User: The target is a GSKIP domain-containing protein from Aureobasidium, possibly just one domain of it.

Target sequence: MTYEPPEGTVLPTNTFASDLAEISGIRDQILANGFALFPDRSTIEVIVMSAEFPETGWYGARLVDISDRHLLLGRQFAQAVPEALGQLLQETCDAIRDSYLLQNYRSLYPSLT

Starting minibinder, 63 residues: PPSLWDAVYDLAKNSDDEGTSVIHRLDDGSEVRLTLVRKEPGRSIVRVSRVDGPDIYFQIIRL

The predicted pose of the binder on its target:
């Protein structure tokens, strides 16, 4: 007993199968950055979400921990999957830089005890 | 607060039963109904239903 949408409704399709090689490379780099950012998490994955009706071209790439359903990064949107993944990749790079800057601050001010 | 996209993802993760629905409250106080329309390995589809607008369909793909 499956819900059926109204006649003429366009359900999302897997539109990025033809771009798999480009997507795979970007995804792998995002995951590498994700494991560096969150070394205590073992189940990090990359997902792509799209909102395709009535508007087209809304995509969001997200870094998630599937064990606790927690969104780790990825709050921006794009009109194409590779662009959305590029934005997520940039978010991971920015987060690494910010984490490194915080570590440098703590190195300048070690425990006062 | 949880965004619509976060609520869509949560429904897709929390249920394996197609047809399951929840009510989600938007930031403006209006409510939408989220329905898990399709659940496949690595692919889910969630419908967002509104009283005064067309349905919006979300697809979630695991890479």
């Amino acid at each position: 007993m499956t819900y059926e949408p109204p006649e003429g409704t366009v359900l999302p399709t897997n539109t990025f199968a033809s771009d798999l090689a480009e997507i795979s490379g970007i995804r792998d780099q995002i995951l590498a950055n994700g494991f560096a950012l969150f070394p205590d998490r073992s189940t990090i994955e990359v997902i792509v979400m799209s909102a395709e009706f009535p508007e087209t071209g809304w995509y969001g790439a997200r870094l998630v921990d599937i064990s606790d359903r927690h969104l780790l990064l990825g709050r921006q949107f794009a009109q194409a999957v590779p662009e959305a993944l590029g934005q997520l990749l940039q978010e991971t790079c920015d987060a690494i830089r910010d984490s490194y800057l915080l570590q440098n601050y703590r190195s300048l001010y070690p425990s006062l005890t | 607060p949880p965004s619509l996209w976060d609520a869509v993802y949560d429904l897709a993760k929390n249920s394996d039963d197609e047809g399951t629905s929840v009510i989600h409250r938007l930031d403006d106080g209006s409510e939408v109904r989220l329905t898990l329309v399709r659940k496949e390995p690595g692919r889910s589809i969630v419908r967002v239903s509104r009283v005064d607008g067309p349905d919006i369909y979300f697809q979630i793909i695991r890479l």

Where does the binder sit?

Expert: Its fourth strand pairs with the target strand running from V46 to E52, while its first helix covers the surface around target M49 and reaches target R69. All structures here, and all gains, losses and ties, are computed rather than measured.

User: What does the binder substitution Y57I do?

Expert: Y57, in the fourth strand, rests against target T9, L11 and P12 and forms a backbone hydrogen bond with target E52. Predicted binding is about the same. Isoleucine keeps that bond and the P12 contact, suggesting that the ring is dispensable. The starting design remains the reference, meaning the best so far.

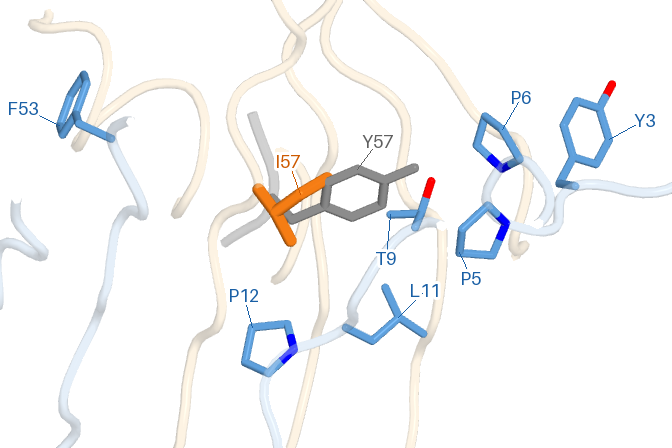
Y57I, with the old side chain gray, the new one orange and target residues, including T9, L11 and P12, blue. Only one of the repeated predictions is pictured each time, with dashes for its possible hydrogen bonds; the description keeps to bonds found in a majority of the models.

User: And R47I?

Expert: Binder R47, in the third strand, hydrogen-bonds to target Y3. The design is far inferior by the score and is dropped. It cannot be placed reliably on the target, so its contacts are unknown. Isoleucine's side chain cannot form that bond, which may contribute.

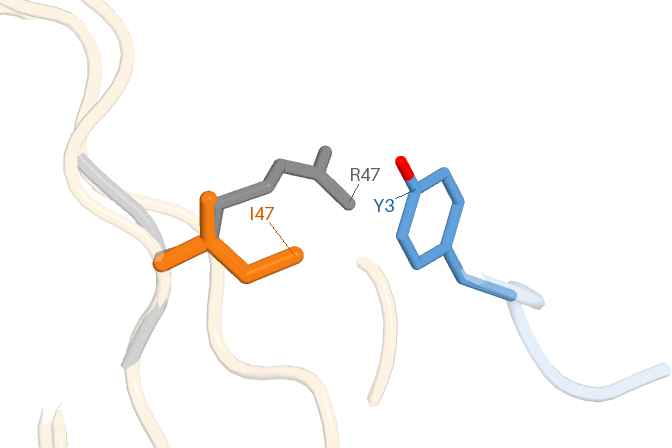
R47I near target Y3, with the variant laid onto the earlier design's pose.

User: What about K13L?

Expert: K13, in the first helix, lies against target R69. Predicted binding is stronger, and this design becomes the reference. Leucine keeps that contact and adds target I47 and I66, while binder R62 moves its packing from target E45 to those same isoleucines. Leucine probably suits this nonpolar patch, and it also removes a positive charge beside an arginine.

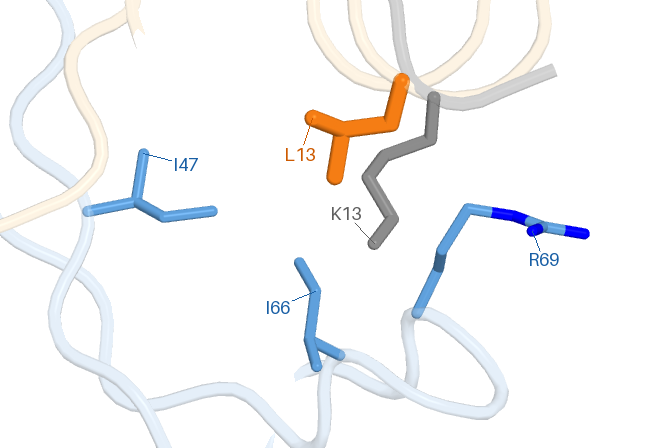
K13L with target I47, I66 and R69.

User: How does binder R62K fare?

Expert: This fourth-strand arginine forms a salt bridge with target E45 and touches target I47 and I66. The design ties with the reference, which stays. Lysine only packs against E45, and binder L13 gains a backbone hydrogen bond to target R69. The salt bridge appears replaceable.

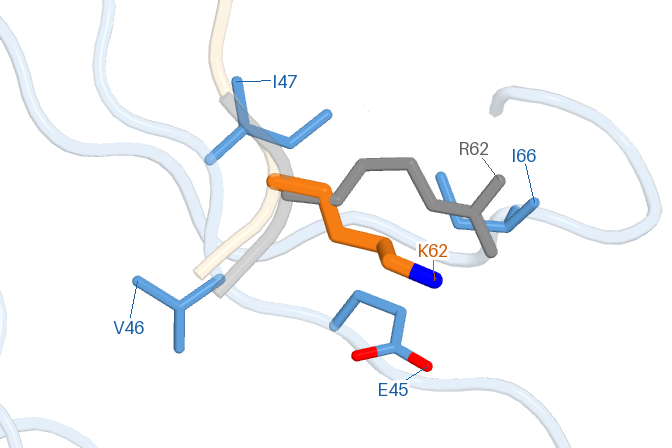
Binder R62K with target E45, I47 and I66.

User: What happens with W5F?

Expert: W5, in the first helix, contacts target M49, A51, W58, Y59 and F77. Predicted binding is weaker, so tryptophan stays. Phenylalanine reaches only M49 and F77, and its smaller ring probably leaves part of this broad hydrophobic surface uncovered.

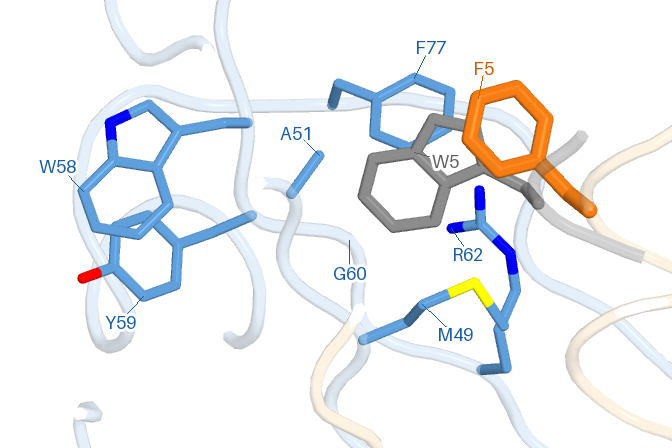
W5F with target M49, A51, W58, Y59 and F77.

User: And D6E, next along the helix?

Expert: D6 makes a salt bridge with the target's R62. The score hardly moves, and the reference stands. The longer glutamate loses the bridge and just grazes target L71, which binder Y9 now contacts too. That charge pair may contribute little.

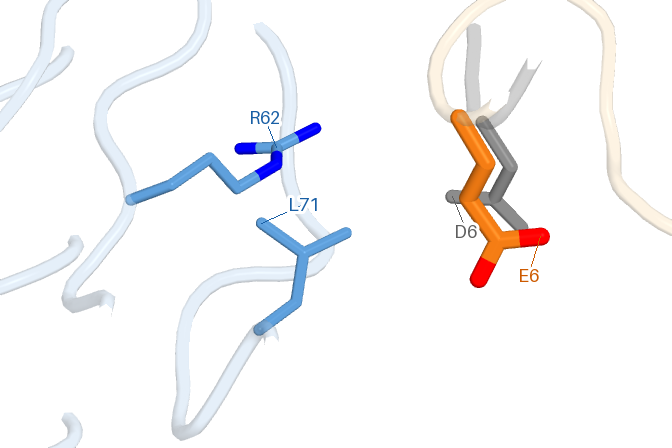
D6E with target R62 and L71.

User: What if P1S and Y57I come together?

Expert: P1, at the binder's tip, has no lasting target contact, while Y57 still touches target T9, L11 and P12 and pairs with target E52. This design is superior by the score, and both substitutions enter the reference. Serine finds no steady partner, and isoleucine keeps only the backbone bond. The contacts do not explain the gain. Y57I alone was neutral on an earlier background and P1S is untested alone, so neither can take the credit.

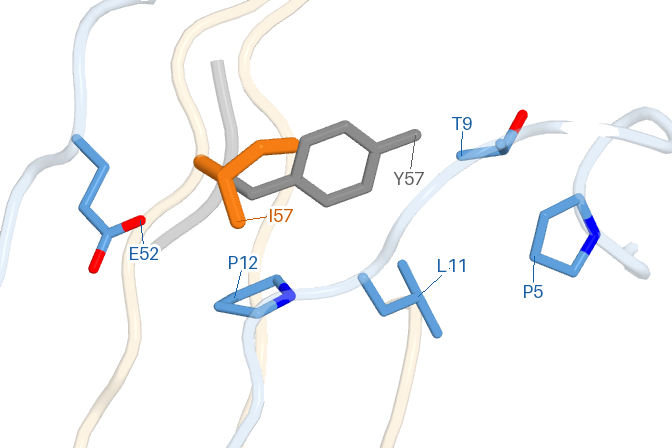
Y57I with target T9, L11, P12 and E52.

User: What about L13K with R43Q?

Expert: L13 touches target R69, and R43, in the third strand, hydrogen-bonds to the backbone of target P12. Predicted binding is much weaker, and the pair is discarded. No dependable arrangement of the complex emerges. Restoring a positive charge near R69 or shortening residue 43 could each hurt, but their effects cannot be separated.

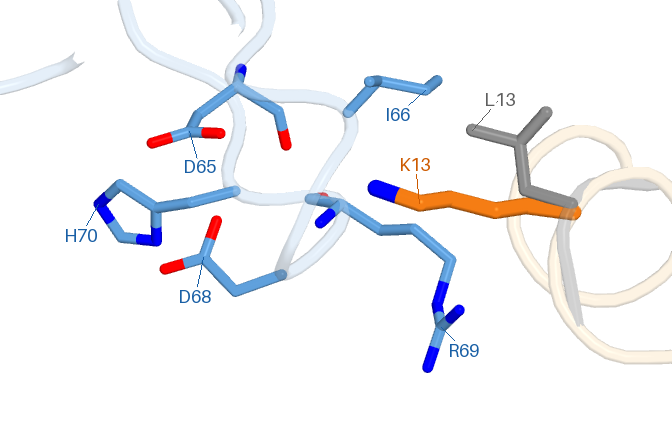
L13K near target I66 and R69, with the variant superimposed on the earlier design's pose.

User: What does V37I do?

Expert: V37, in the second strand, has a backbone hydrogen bond to target Y3. Predicted binding is essentially unchanged, so valine stays. The larger isoleucine touches target L11 instead, perhaps an even trade.

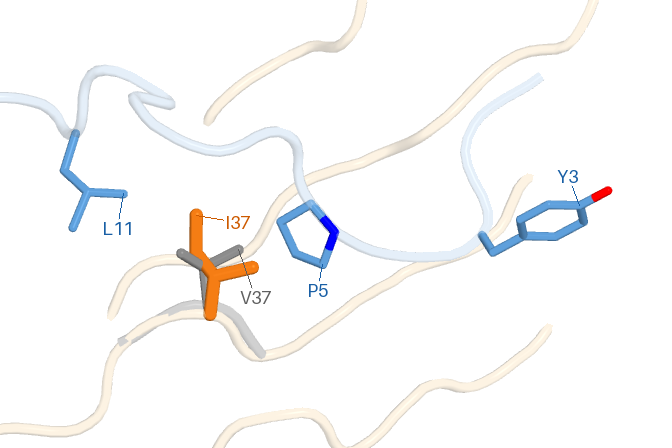
V37I with target Y3, P5 and L11.

User: And L63F?

Expert: L63, the binder's terminal residue, nestles among target I23, R27, V46, V48 and L85, pairing its backbone with V46. By the score, the design is far inferior, and leucine is retained. Phenylalanine has all the same partners, although binder Y9 loses contact with target R62. The pocket may fit a branched side chain better than a bulky ring, but the contacts alone do not show why.

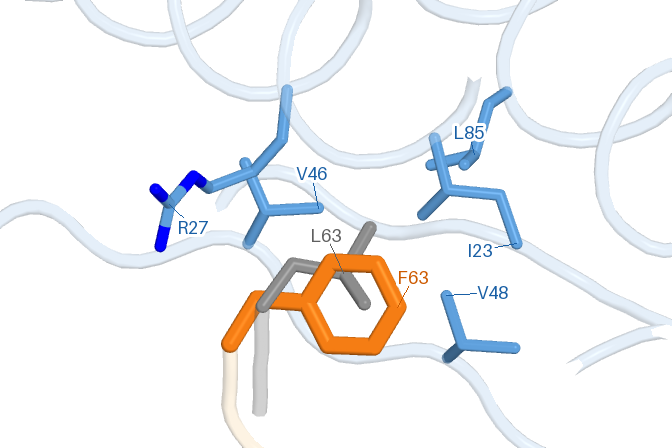
L63F with target I23, R27, V46, V48 and L85.

User: How about N14D?

Expert: N14, in the first helix, touches and hydrogen-bonds to target R69. The design scores about level with the reference and is not adopted. Aspartate forms a salt bridge with R69, whose benefit may be offset by the cost of taking water away from the charges.

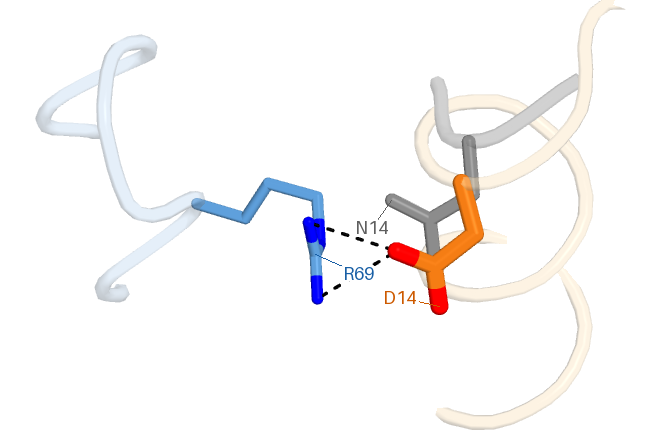
N14D with target R69.

User: What comes of I61V?

Expert: I61, in the fourth strand, leans on target F16 and pairs with the backbone of target V48. Predicted binding holds steady, as does the reference. Valine preserves both interactions, so the extra methyl group seems unnecessary.

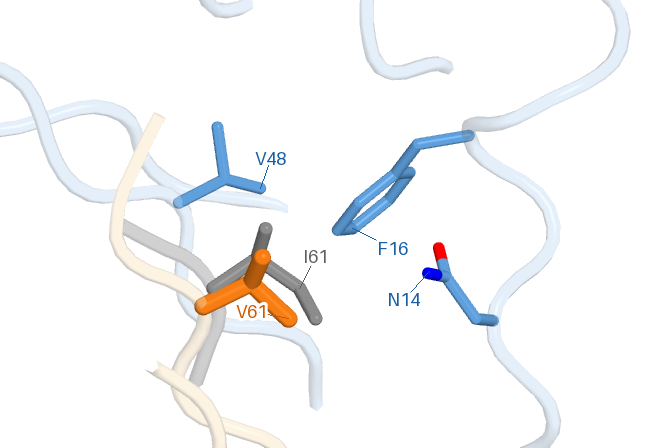
I61V with target F16 and V48.

User: And I60F beside it?

Expert: I60 sits against target M49. Predicted binding is far weaker, and the substitution is rejected. Phenylalanine adds target I47, but binder W5 loses target W58 and Y59, and binder D6 loses its salt bridge. The ring probably crowds the helix out of its preferred position.

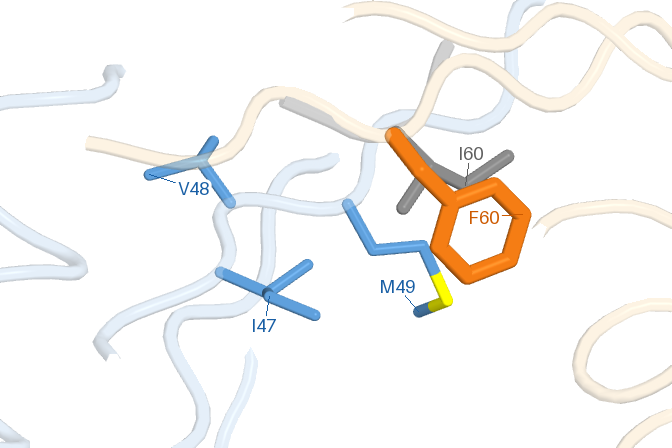
I60F with target I47, V48 and M49.

User: What does Y9L do?

Expert: Y9, in the first helix, contacts target M49, R62 and V64 and hydrogen-bonds to the backbone of target R69. With stronger predicted binding, this design becomes the reference. Leucine touches target I47, M49 and R62. Binder F58 gains target M49, and binder L13 gains a backbone bond to R69, although binder D6 loses its salt bridge and binder N14 its hydrogen bond. A compact nonpolar side chain may let helix and strand settle better around M49.

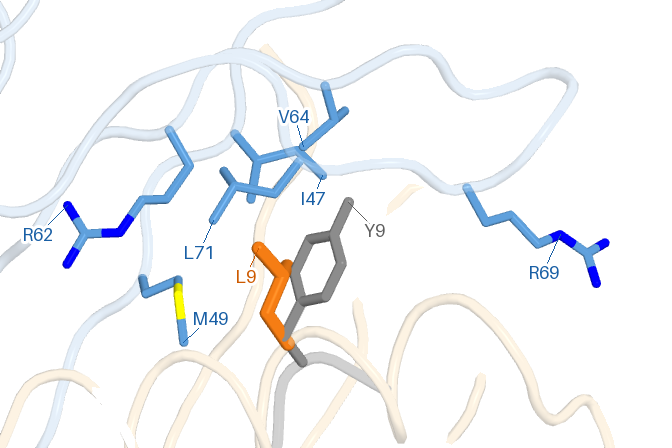
Y9L with target I47, M49, R62, V64 and R69.

User: How does I60F fare with L9 in place?

Expert: I60 still contacts target M49. The design is again far inferior by the score, so isoleucine stays. The ring touches target I47 and M49, but binder V8 and F58 lose M49 and binder L9 loses I47. Once more, its bulk seems to displace its neighbours.

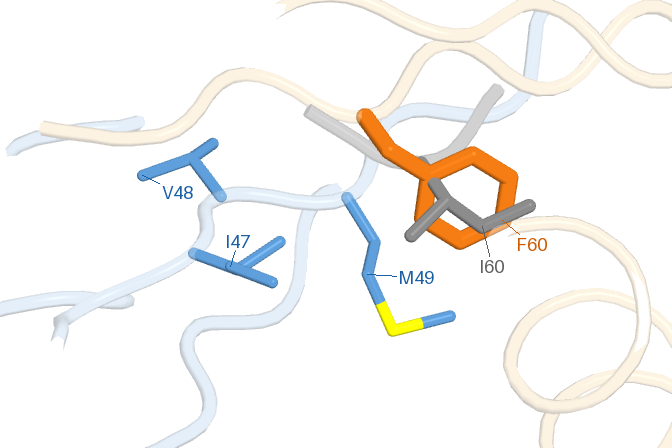
I60F with target I47, V48 and M49.

User: And I60T?

Expert: This replaces the same isoleucine against target M49. Predicted binding is comparable, and the reference is kept. Threonine holds on to M49, although binder F58 loses it. Both isoleucine and threonine are beta-branched and suit strands, so size and shape may matter more here than strict hydrophobicity.

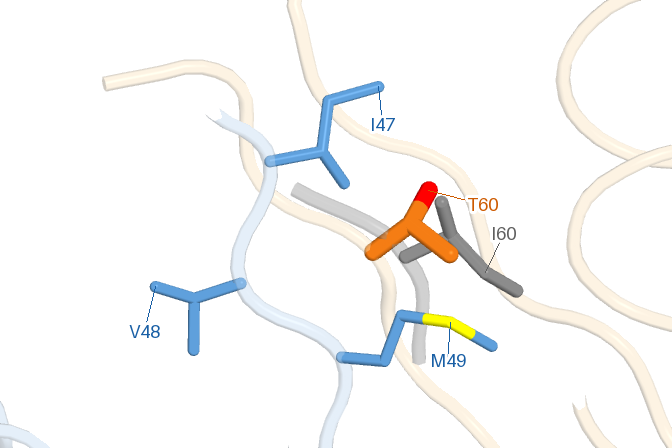
I60T with target I47, V48 and M49.

User: What about L13H?

Expert: L13 lies against target R69 and bonds to it through the backbone. The design is inferior by the score and is set aside. Histidine touches target V64 and R69, and the binder shifts, with its L9 losing target R62 and its L63 no longer packing against target V46. A polar ring probably fits this spot less well than leucine.

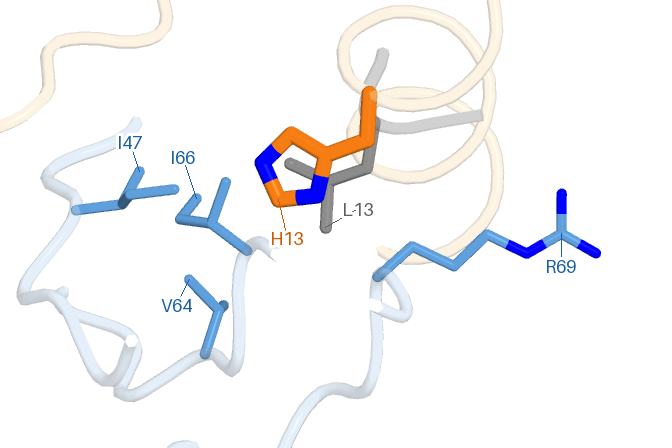
L13H with target I47, V64, I66 and R69.

User: Which design is best overall?

Expert: The one carrying P1S, Y9L, K13L and Y57I: SPSLWDAVLDLALNSDDEGTSVIHRLDDGSEVRLTLVRKEPGRSIVRVSRVDGPDIIFQIIRL

Its predicted binding is far stronger than the starting design's, and its interface is modelled with confidence.

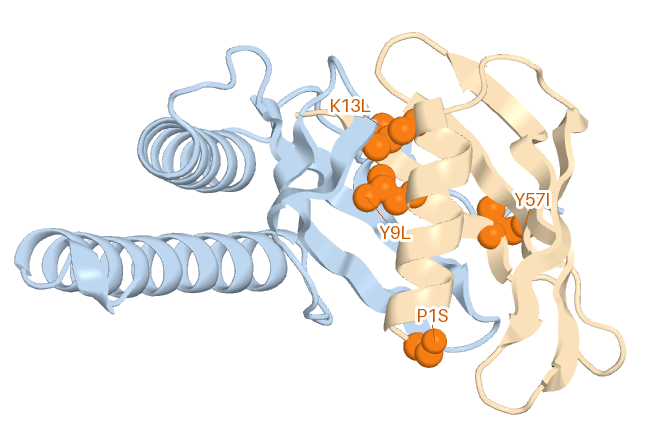
The final complex, with the target pale blue, the binder pale orange and side chains that differ from the start as orange spheres.

User: What does this target want from a binder?

Expert: The predictions favor backbone pairing from binder positions 57, 59, 61 and 63 to target E52, S50, V48 and V46, alongside a hydrophobic cluster in which binder positions 5, 8, 9, 58 and 60 surround target M49. On the binder, they prefer a broad tryptophan ring at 5, leucines at 9, 13 and 63, and a compact, beta-branched residue at 60. Arginine at 47 is worth keeping, although it has no steady contact in the final model.

Making or breaking salt bridges at binder positions 6, 14 and 62 changes predicted binding little. The predictions disfavor phenylalanine at 5, 60 or 63, isoleucine at 47, and lysine or histidine at 13. They reward side chains that fit with their neighbours, since a residue can gain a contact while costing the interface others.